User: The target is the HTH iclR-type domain-containing protein, from the TACK group. Residues are numbered sequentially along each chain.
Target sequence: MLIFRFFDMSDEAKIVEILKQNPAGLGTMQIVKLSGLKRAQVSRILEELVSKGVVVKKTKGCRVTYVVKE
Starting antibody, heavy chain (HC) and light chain (LC): VH: EVQLVQSGGGLVKPGGSLRLSCAASGIYIFLYLMSWVRQAPGKGLEWVSVISSSGSTYYADSVKGRFTISRDNSKNTLYLQMNSLRAEDTAVYYCARDKSLASGNVILAYWGQGTLVTVSS VL: DIQMTQSPSSLSASVGDRVTITCRASQSVSNLLNWYQQKPGKAPKLLIYAASTLQSGVPSRFSGSGSETEFTLTISSLHPDDFATYYCQQLSESPRVTFGQGTKVEIK

The two are predicted to dock like this:
Amino acid sequence: MLIFRFFDMSDEAKIVEILKQNPAGLGTMQIVKLSGLKRAQVSRILEELVSKGVVVKKTKGCRVTYVVKE
Amino acid sequence: EVQLVQSGGGLVKPGGSLRLSCAASGIYIFLYLMSWVRQAPGKGLEWVSVISSSGSTYYADSVKGRFTISRDNSKNTLYLQMNSLRAEDTAVYYCARDKSLASGNVILAYWGQGTLVTVSS
Amino acid sequence: DIQMTQSPSSLSASVGDRVTITCRASQSVSNLLNWYQQKPGKAPKLLIYAASTLQSGVPSRFSGSGSETEFTLTISSLHPDDFATYYCQQLSESPRVTFGQGTKVEIK
């Protein structure tokens, strides 16, 4: 198993990595907790990633989740 | 059909400059570590430079101070500015996208087609 | 600076032969070693990463083993498509990396 070193990554890359590790999807606050980034940053980055087609925003009942687009 | 399409090579005299370009299609480069690797004629591969997703840059000692790696994420394009070129810089230059997002794991999964730079009087 | 030494520098083999290429590091690189294949006039292609993990789309006749300072790439039964030059690459000093000098596999 390759040992990943998470240094010198952009905030966008950190969020994508978190979502790859959680393929069922995560909500914004789960991403905030796992990334350690501020909510405003996470929201802005998710909007960017969705607009670029890297991440898909899904509505599941009352909750919004994000997944990496395959 | 992920591609890294390179341009900007050619013949230049010692002391001259060139800028190499590596335009990506079918993949986004802004999330990944991007590298330049060169290969002198008939020789092996030599790492030249890398830029992380955060924009930090790293260079081989042989090119430090003369070469500058950069990228334009809006154009999905990687650059290598080569100044003060020497005969020993003659090589095919490859751009490559890393497999992983972490800058500590240099695993070159996607490669451009290569661009020849010849430094000769 | 970690030196990577491949052996042999070249070899001649026939289709169907088992081929073994060795890569030695001047100091431990743990399992942080990759293998690449390069055909004349083409860019290198990633074969193996983390010493033994096969890249997607690479035939199962390729395998990697070893750790620390000694690593082996094996082609269990050589195919015509496998005549190429092979390079190992350490990433223990990432982002700084070192390639071996290459091993050319030629048709006998």
The structures here are computed, and what is reported is a change in binding that is predicted, not measured. Suppose someone swaps in S103->H on HC. Would that be an upgrade for binding?

Advisor: No, more of a wash, by prediction. S103 sits in CDR-H3, where its side chain hydrogen-bonds to the backbone of target F7. H103 gives that up and rests against target M9 instead, while HC N105 loses its contact with target F4. One plausible reading is that the larger ring's new contact roughly pays for the lost hydrogen bond. The parent sequence stays as it was, with S103.

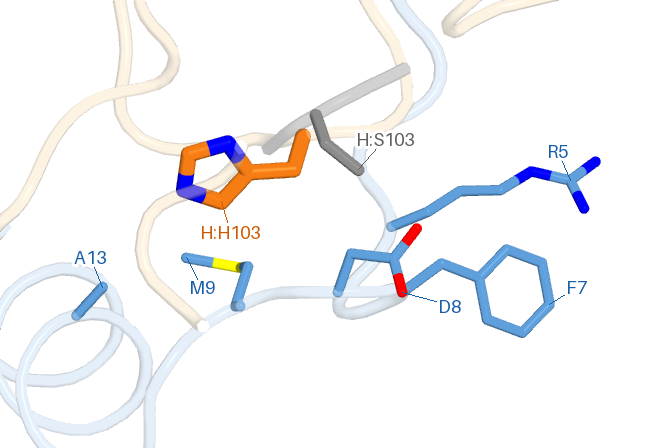
HC S103->H, with the old side chain in gray, the new one in orange and target residues R5, F7, D8, M9 and A13 in blue. In every panel, a dashed line is a polar contact in that particular model; the discussion ignores those that don't recur across predictions.

User: What's the binding outcome of Y28->W on HC?

Advisor: An improvement, according to the prediction. Y28 is in CDR-H1, and its side chain hydrogen-bonds to the backbone of target K52 while lying against K52 and V54. W28 keeps the hydrogen bond and the K52 contact but gives up V54. Elsewhere, HC A102 gains target F4 and HC I107 loses target L2. The likely benefit is a larger aromatic surface beside K52 that still has a polar group to bond with. W28 is carried into the parent sequence.

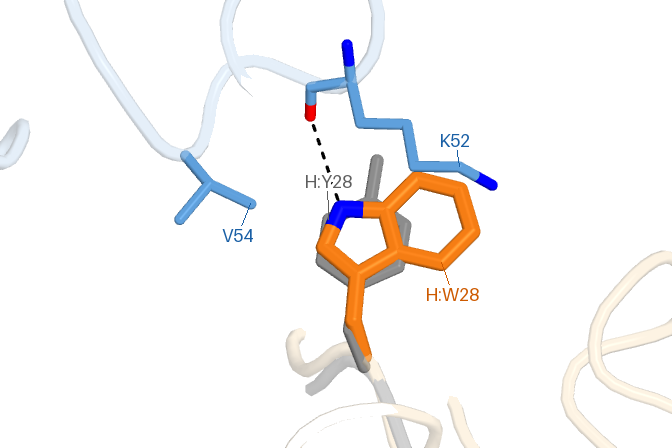
HC Y28->W beside target residues K52 and V54.

User: Evaluate the effect of L31->V on HC on the affinity of the binder for the target.

Advisor: Predicted affinity decreases, and by a large margin. L31, also in CDR-H1, nestles among target E12, A13, V16 and V54. V31 still meets E12 and A13 but no longer reaches V16 or V54. Valine is shorter than leucine, so it probably leaves part of this greasy patch uncovered. The parent sequence keeps L31.

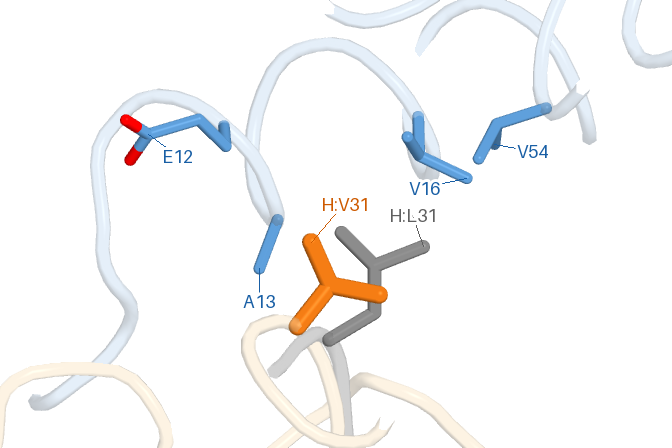
HC L31->V near target residues E12, A13, V16 and V54.

User: Suppose someone swaps in W28->E on HC, replacing the tryptophan now in the parent sequence. Would that be an upgrade for binding?

Advisor: No, a downgrade, the prediction says. W28 hydrogen-bonds to the backbone of target K52 and lies against that residue; E28 makes only glancing contact with K52 and V54. The side chains of HC S52 and S54 also lose their hydrogen bonds to the backbone of target D8. Glutamate's negative charge might be expected to attract the positive lysine, but here it apparently doesn't make up for the lost aromatic surface. W28 stays.

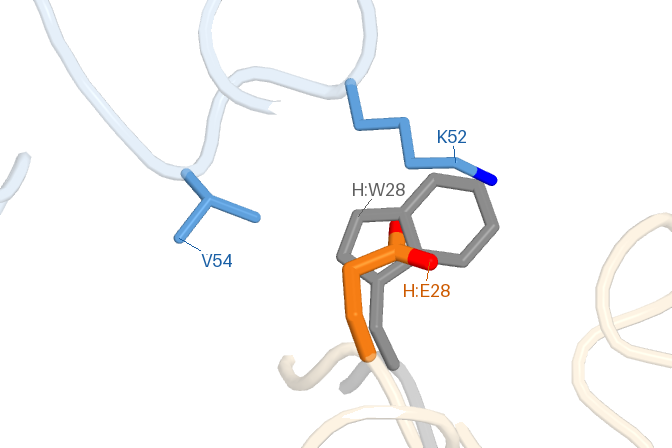
HC W28->E beside target residues K52 and V54.

User: What's the binding outcome of F30->M on HC?

Advisor: A large reduction, as modelled. F30 in CDR-H1 spreads over target E12, L49 and K52, while M30 keeps only E12. Around it, HC S52 and S54 lose their hydrogen bonds to the D8 backbone, and S54 also leaves target M9. Methionine is greasy too, but it lacks the flat ring, which is probably what covers L49 and K52. The parent sequence retains F30.

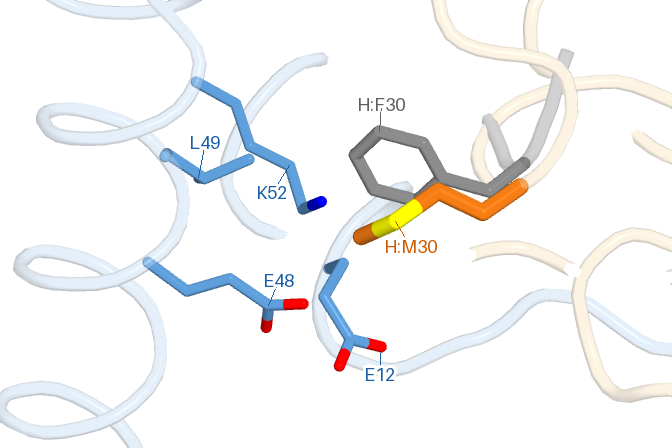
HC F30->M near target residues E12, E48, L49 and K52.

User: Evaluate the effect of L101->V together with S103->H, both on HC, on the affinity of the binder for the target.

Advisor: Affinity increases, by prediction. Both residues are in CDR-H3. L101 touches target V16 and E17, whereas the smaller V101 settles on A13. S103 hydrogen-bonds to target D8 and lies against it; H103 still touches D8, adds M9, and forms a hydrogen bond between its own backbone and that of target R5. The pair may fit this surface better, but the gain can't be assigned to either replacement. S103->H made little difference in the original background, which had Y28 and L101. V101 and H103 both enter the parent sequence.

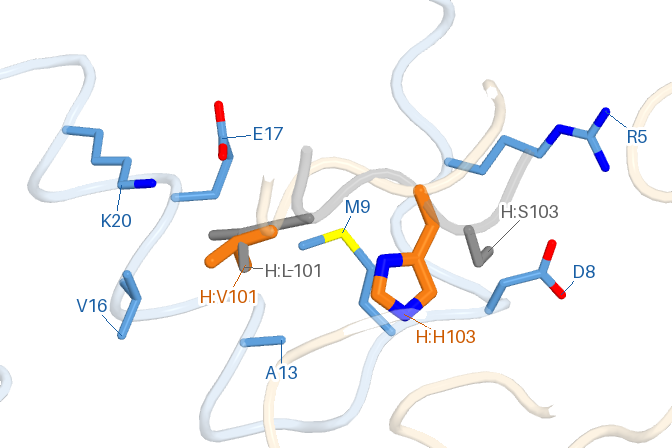
HC L101->V and S103->H near target residues R5, D8, M9, A13, V16, E17 and K20.

User: Suppose someone swaps in S53->T and S54->T on HC. Would that be an upgrade for binding?

Advisor: No, a downgrade in the predictions. These CDR-H2 serines hydrogen-bond to the target backbone, S53 at S10 and S54 at D8. T53 keeps its bond and adds contact with A13. T54 bonds to the D8 side chain instead and touches M9 and S10 as well. Yet HC F30 loses L49, HC L31 loses A13, and HC S52 trades its bond to the D8 backbone for one to the D8 side chain. The extra methyl groups may crowd a close fit, though the two replacements can't be told apart. Both serines stay in the parent sequence.

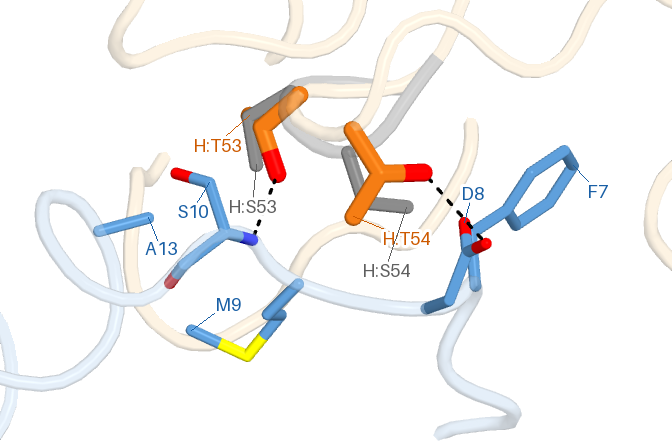
HC S53->T and S54->T near target residues F7, D8, M9, S10 and A13.

User: What's the binding outcome of H103->F on HC?

Advisor: A reduction, going by the prediction. H103 rests on target D8 and M9, with its backbone hydrogen-bonded to that of R5. F103 has no such bond and only brushes F4, D8 and M9. Both side chains are aromatic, so a ring alone seems insufficient; histidine's polarity may suit the surroundings of the acidic D8 better. H103 remains in the parent sequence.

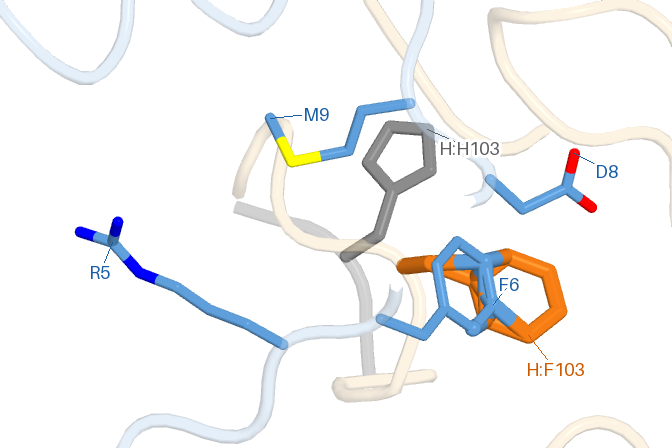
HC H103->F near target residues R5, F6, D8 and M9.

User: Evaluate the effect of W28->F on HC on the affinity of the binder for the target.

Advisor: Predicted affinity decreases. F28 still lies against target K52 and picks up V54, but the side-chain hydrogen bond to the K52 backbone is gone. Phenylalanine has no polar group with which to make it, and that is the likely cost. The parent sequence holds on to W28.

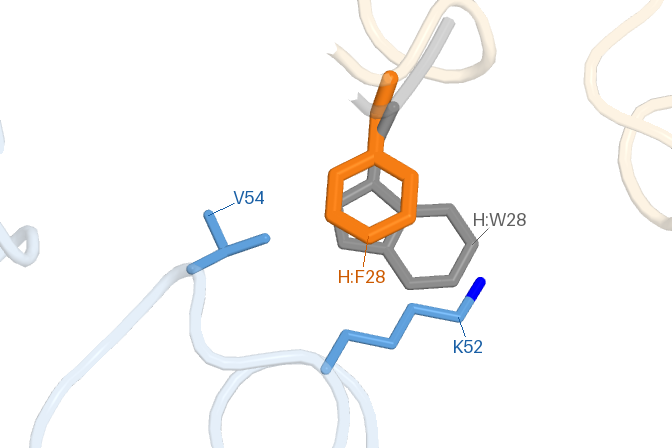
HC W28->F beside target residues K52 and V54.

User: Suppose someone swaps in S53->Q on HC. Would that be an upgrade for binding?

Advisor: No, a downgrade, and a large one by prediction. S53 hydrogen-bonds to the backbone of target S10. Q53 loses that bond and makes only loose contact with D8, S10 and A13. HC S52 also loses its bond to the D8 backbone, HC L31 leaves A13, and HC H103 leaves M9, while HC A102 gains E17. Glutamine is polar as well, so its greater length is the likelier problem. S53 stays.

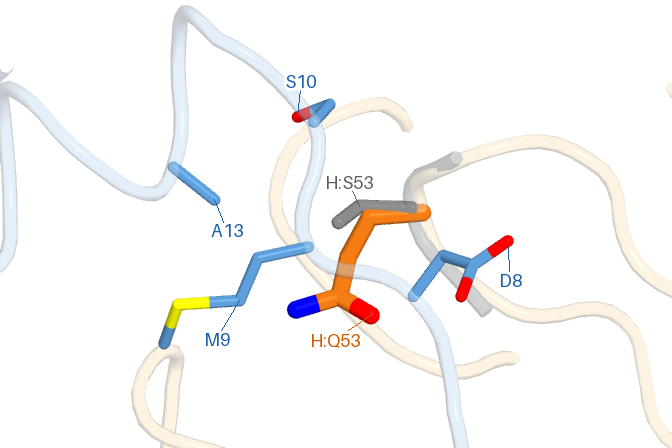
HC S53->Q near target residues D8, M9, S10 and A13.

User: What's the binding outcome of V101->Y with N105->I, both on HC?

Advisor: A large reduction, as predicted. In CDR-H3, V101 sits on target A13, while Y101 shifts to V16 and K20. N105 touches L2, and I105 widens that to L2, I3 and F4. The listed contacts grow, so they don't explain the drop, and nothing here separates the two replacements. The parent sequence keeps V101 and N105.

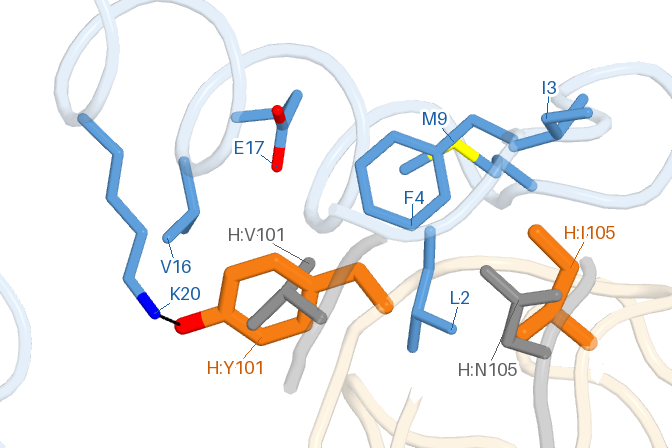
HC V101->Y and N105->I near target residues L2, I3, F4, M9, V16, E17 and K20.

User: Evaluate the effect of S54->P on HC plus S94->W on LC on the affinity of the binder for the target.

Advisor: Affinity decreases sharply in the prediction. S54 hydrogen-bonds to the D8 backbone; P54 touches D8, M9 and S10 but has no hydroxyl to restore the bond. In CDR-L3, S94 only grazes target R5, and W94 finds no lasting contact. HC S52 loses its D8 backbone bond too, and HC F30 loses L49, though HC V101 gains E17. The missing hydroxyl may contribute, but the replacements came together, so the blame can't be divided. Neither is kept.

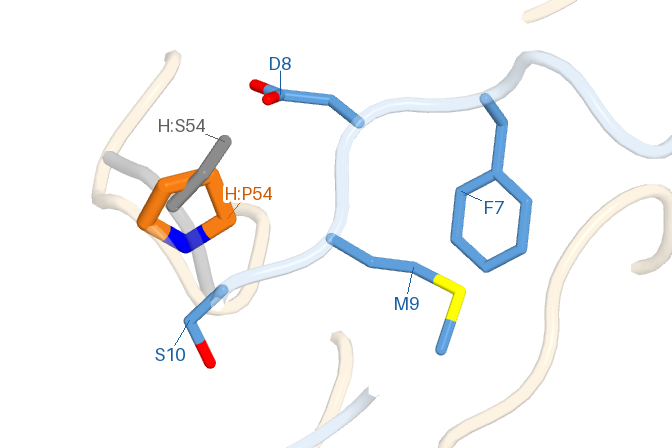
HC S54->P near target residues F7, D8, M9 and S10.

User: Suppose someone swaps in Y58->L and A102->V on HC. Would that be an upgrade for binding?

Advisor: No, more of a wash, the prediction suggests. Y58 in CDR-H2 touches target D8 only lightly, and L58 has no stable contact. In CDR-H3, A102 lies on F4, while V102 moves to E17; neighbouring V101 also shifts from A13 to E17. Little firm contact is won or lost overall, which fits the flat result, though opposing effects could be hidden in the pair. The parent sequence stays with Y58 and A102.

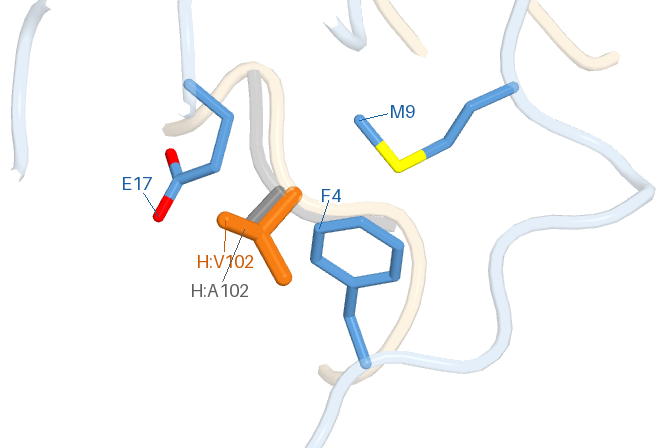
HC A102->V near target residues F4, M9 and E17.

User: What's the binding outcome of E93->R on LC?

Advisor: An improvement, by prediction. E93 in CDR-L3 has no stable target contact, and R93 reaches M1, F4 and F6 only loosely. The clearer changes lie on HC: L33 and V50 now meet target F7, and Y58 hydrogen-bonds to the backbone of F6, although V101 leaves A13. The replacement reverses a charge, but its own contacts don't explain the gain. R93 joins the parent sequence.

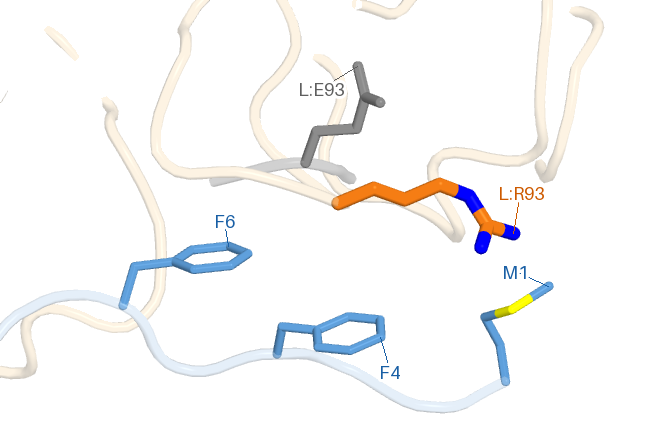
LC E93->R near target residues M1, F4 and F6.

User: Evaluate the effect of S53->L on HC on the affinity of the binder for the target.

Advisor: Affinity decreases, with a large predicted drop. In the current parent sequence, S53 hydrogen-bonds to both the backbone and the side chain of target S10. The model of the L53 variant doesn't settle on a reliable binding arrangement, so its contacts can't be read. Leucine is bulkier and can't hydrogen-bond through its side chain, which probably makes it a poor match for S10. S53 is retained.

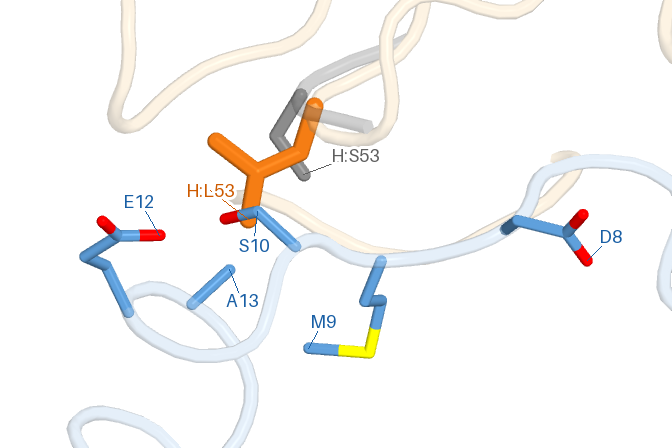
HC S53->L, with the variant laid onto the earlier design's pose, near target residues D8, M9, S10, E12 and A13.

User: Suppose someone swaps in W28->I and V101->L on HC. Would that be an upgrade for binding?

Advisor: No, a downgrade, again a large one by prediction. I28 loses both the hydrogen bond and the contact at target K52, touching V54 instead. L101 keeps V16 and E17 and adds K20. Nearby, HC F30 gains V54, HC L31 loses it, and LC S30 loses M1. Isoleucine has neither an aromatic ring nor a polar side-chain group, a likely handicap at 28, but the share due to V101->L is unknown. The parent sequence is unchanged.

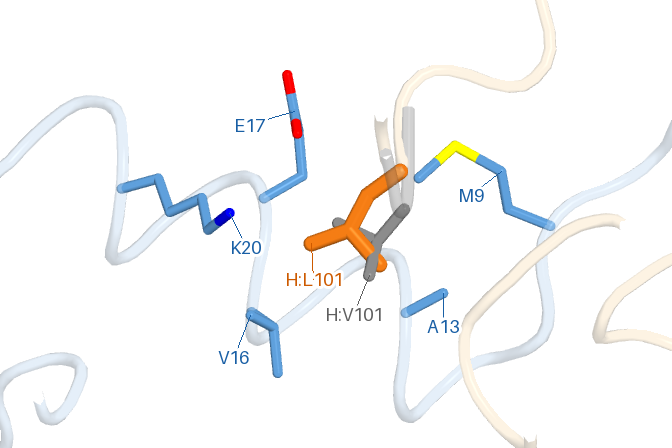
HC V101->L near target residues M9, A13, V16, E17 and K20.

User: Which sequence is the overall best, then?

Advisor: It is the parent sequence carrying W28, V101 and H103 on HC and R93 on LC, with predicted binding far better than that of the starting antibody.
Best design, HC and LC: VH: EVQLVQSGGGLVKPGGSLRLSCAASGIWIFLYLMSWVRQAPGKGLEWVSVISSSGSTYYADSVKGRFTISRDNSKNTLYLQMNSLRAEDTAVYYCARDKSVAHGNVILAYWGQGTLVTVSS VL: DIQMTQSPSSLSASVGDRVTITCRASQSVSNLLNWYQQKPGKAPKLLIYAASTLQSGVPSRFSGSGSETEFTLTISSLHPDDFATYYCQQLSRSPRVTFGQGTKVEIK

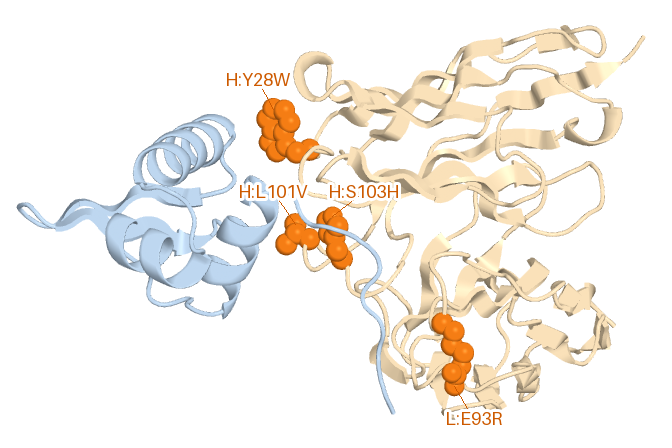
The whole final complex, with the target in pale blue, the binder in pale orange and the side chains that differ from the start as orange spheres.

User: What does this target want from a binder?

Advisor: The predictions favor a heavy chain that does most of the work. At 28, they favor a large aromatic side chain that can also hydrogen-bond to the K52 backbone: W beats Y, while F and E both fall short of W. I also fares badly, though only alongside V101->L. At 30, F is favored over M for covering E12, L49 and K52. At 31, L is favored over the shorter V for filling the patch formed by E12, A13, V16 and V54.

In CDR-H2, the favored side chains are small and polar. S53 suits S10, and the longer Q and the greasy L are both predicted to be much worse. S54 probably matters for its bond to the D8 backbone, but T and P there were only tried with other replacements.

In CDR-H3, H103 is favored over F beside D8 and M9, while its advantage over S appears only in company with V101. V is the working choice at 101, although L and Y were never tested alone against it. On LC, R93 is favored over E for reasons the contacts leave open.

What to avoid, on these predictions, is trimming the greasy side chains at 30 and 31, losing the ring or the hydrogen bond at 28, and putting bulk at 53. Extra contacts alone are no safe guide, since some variants gain them and are still predicted to bind less well.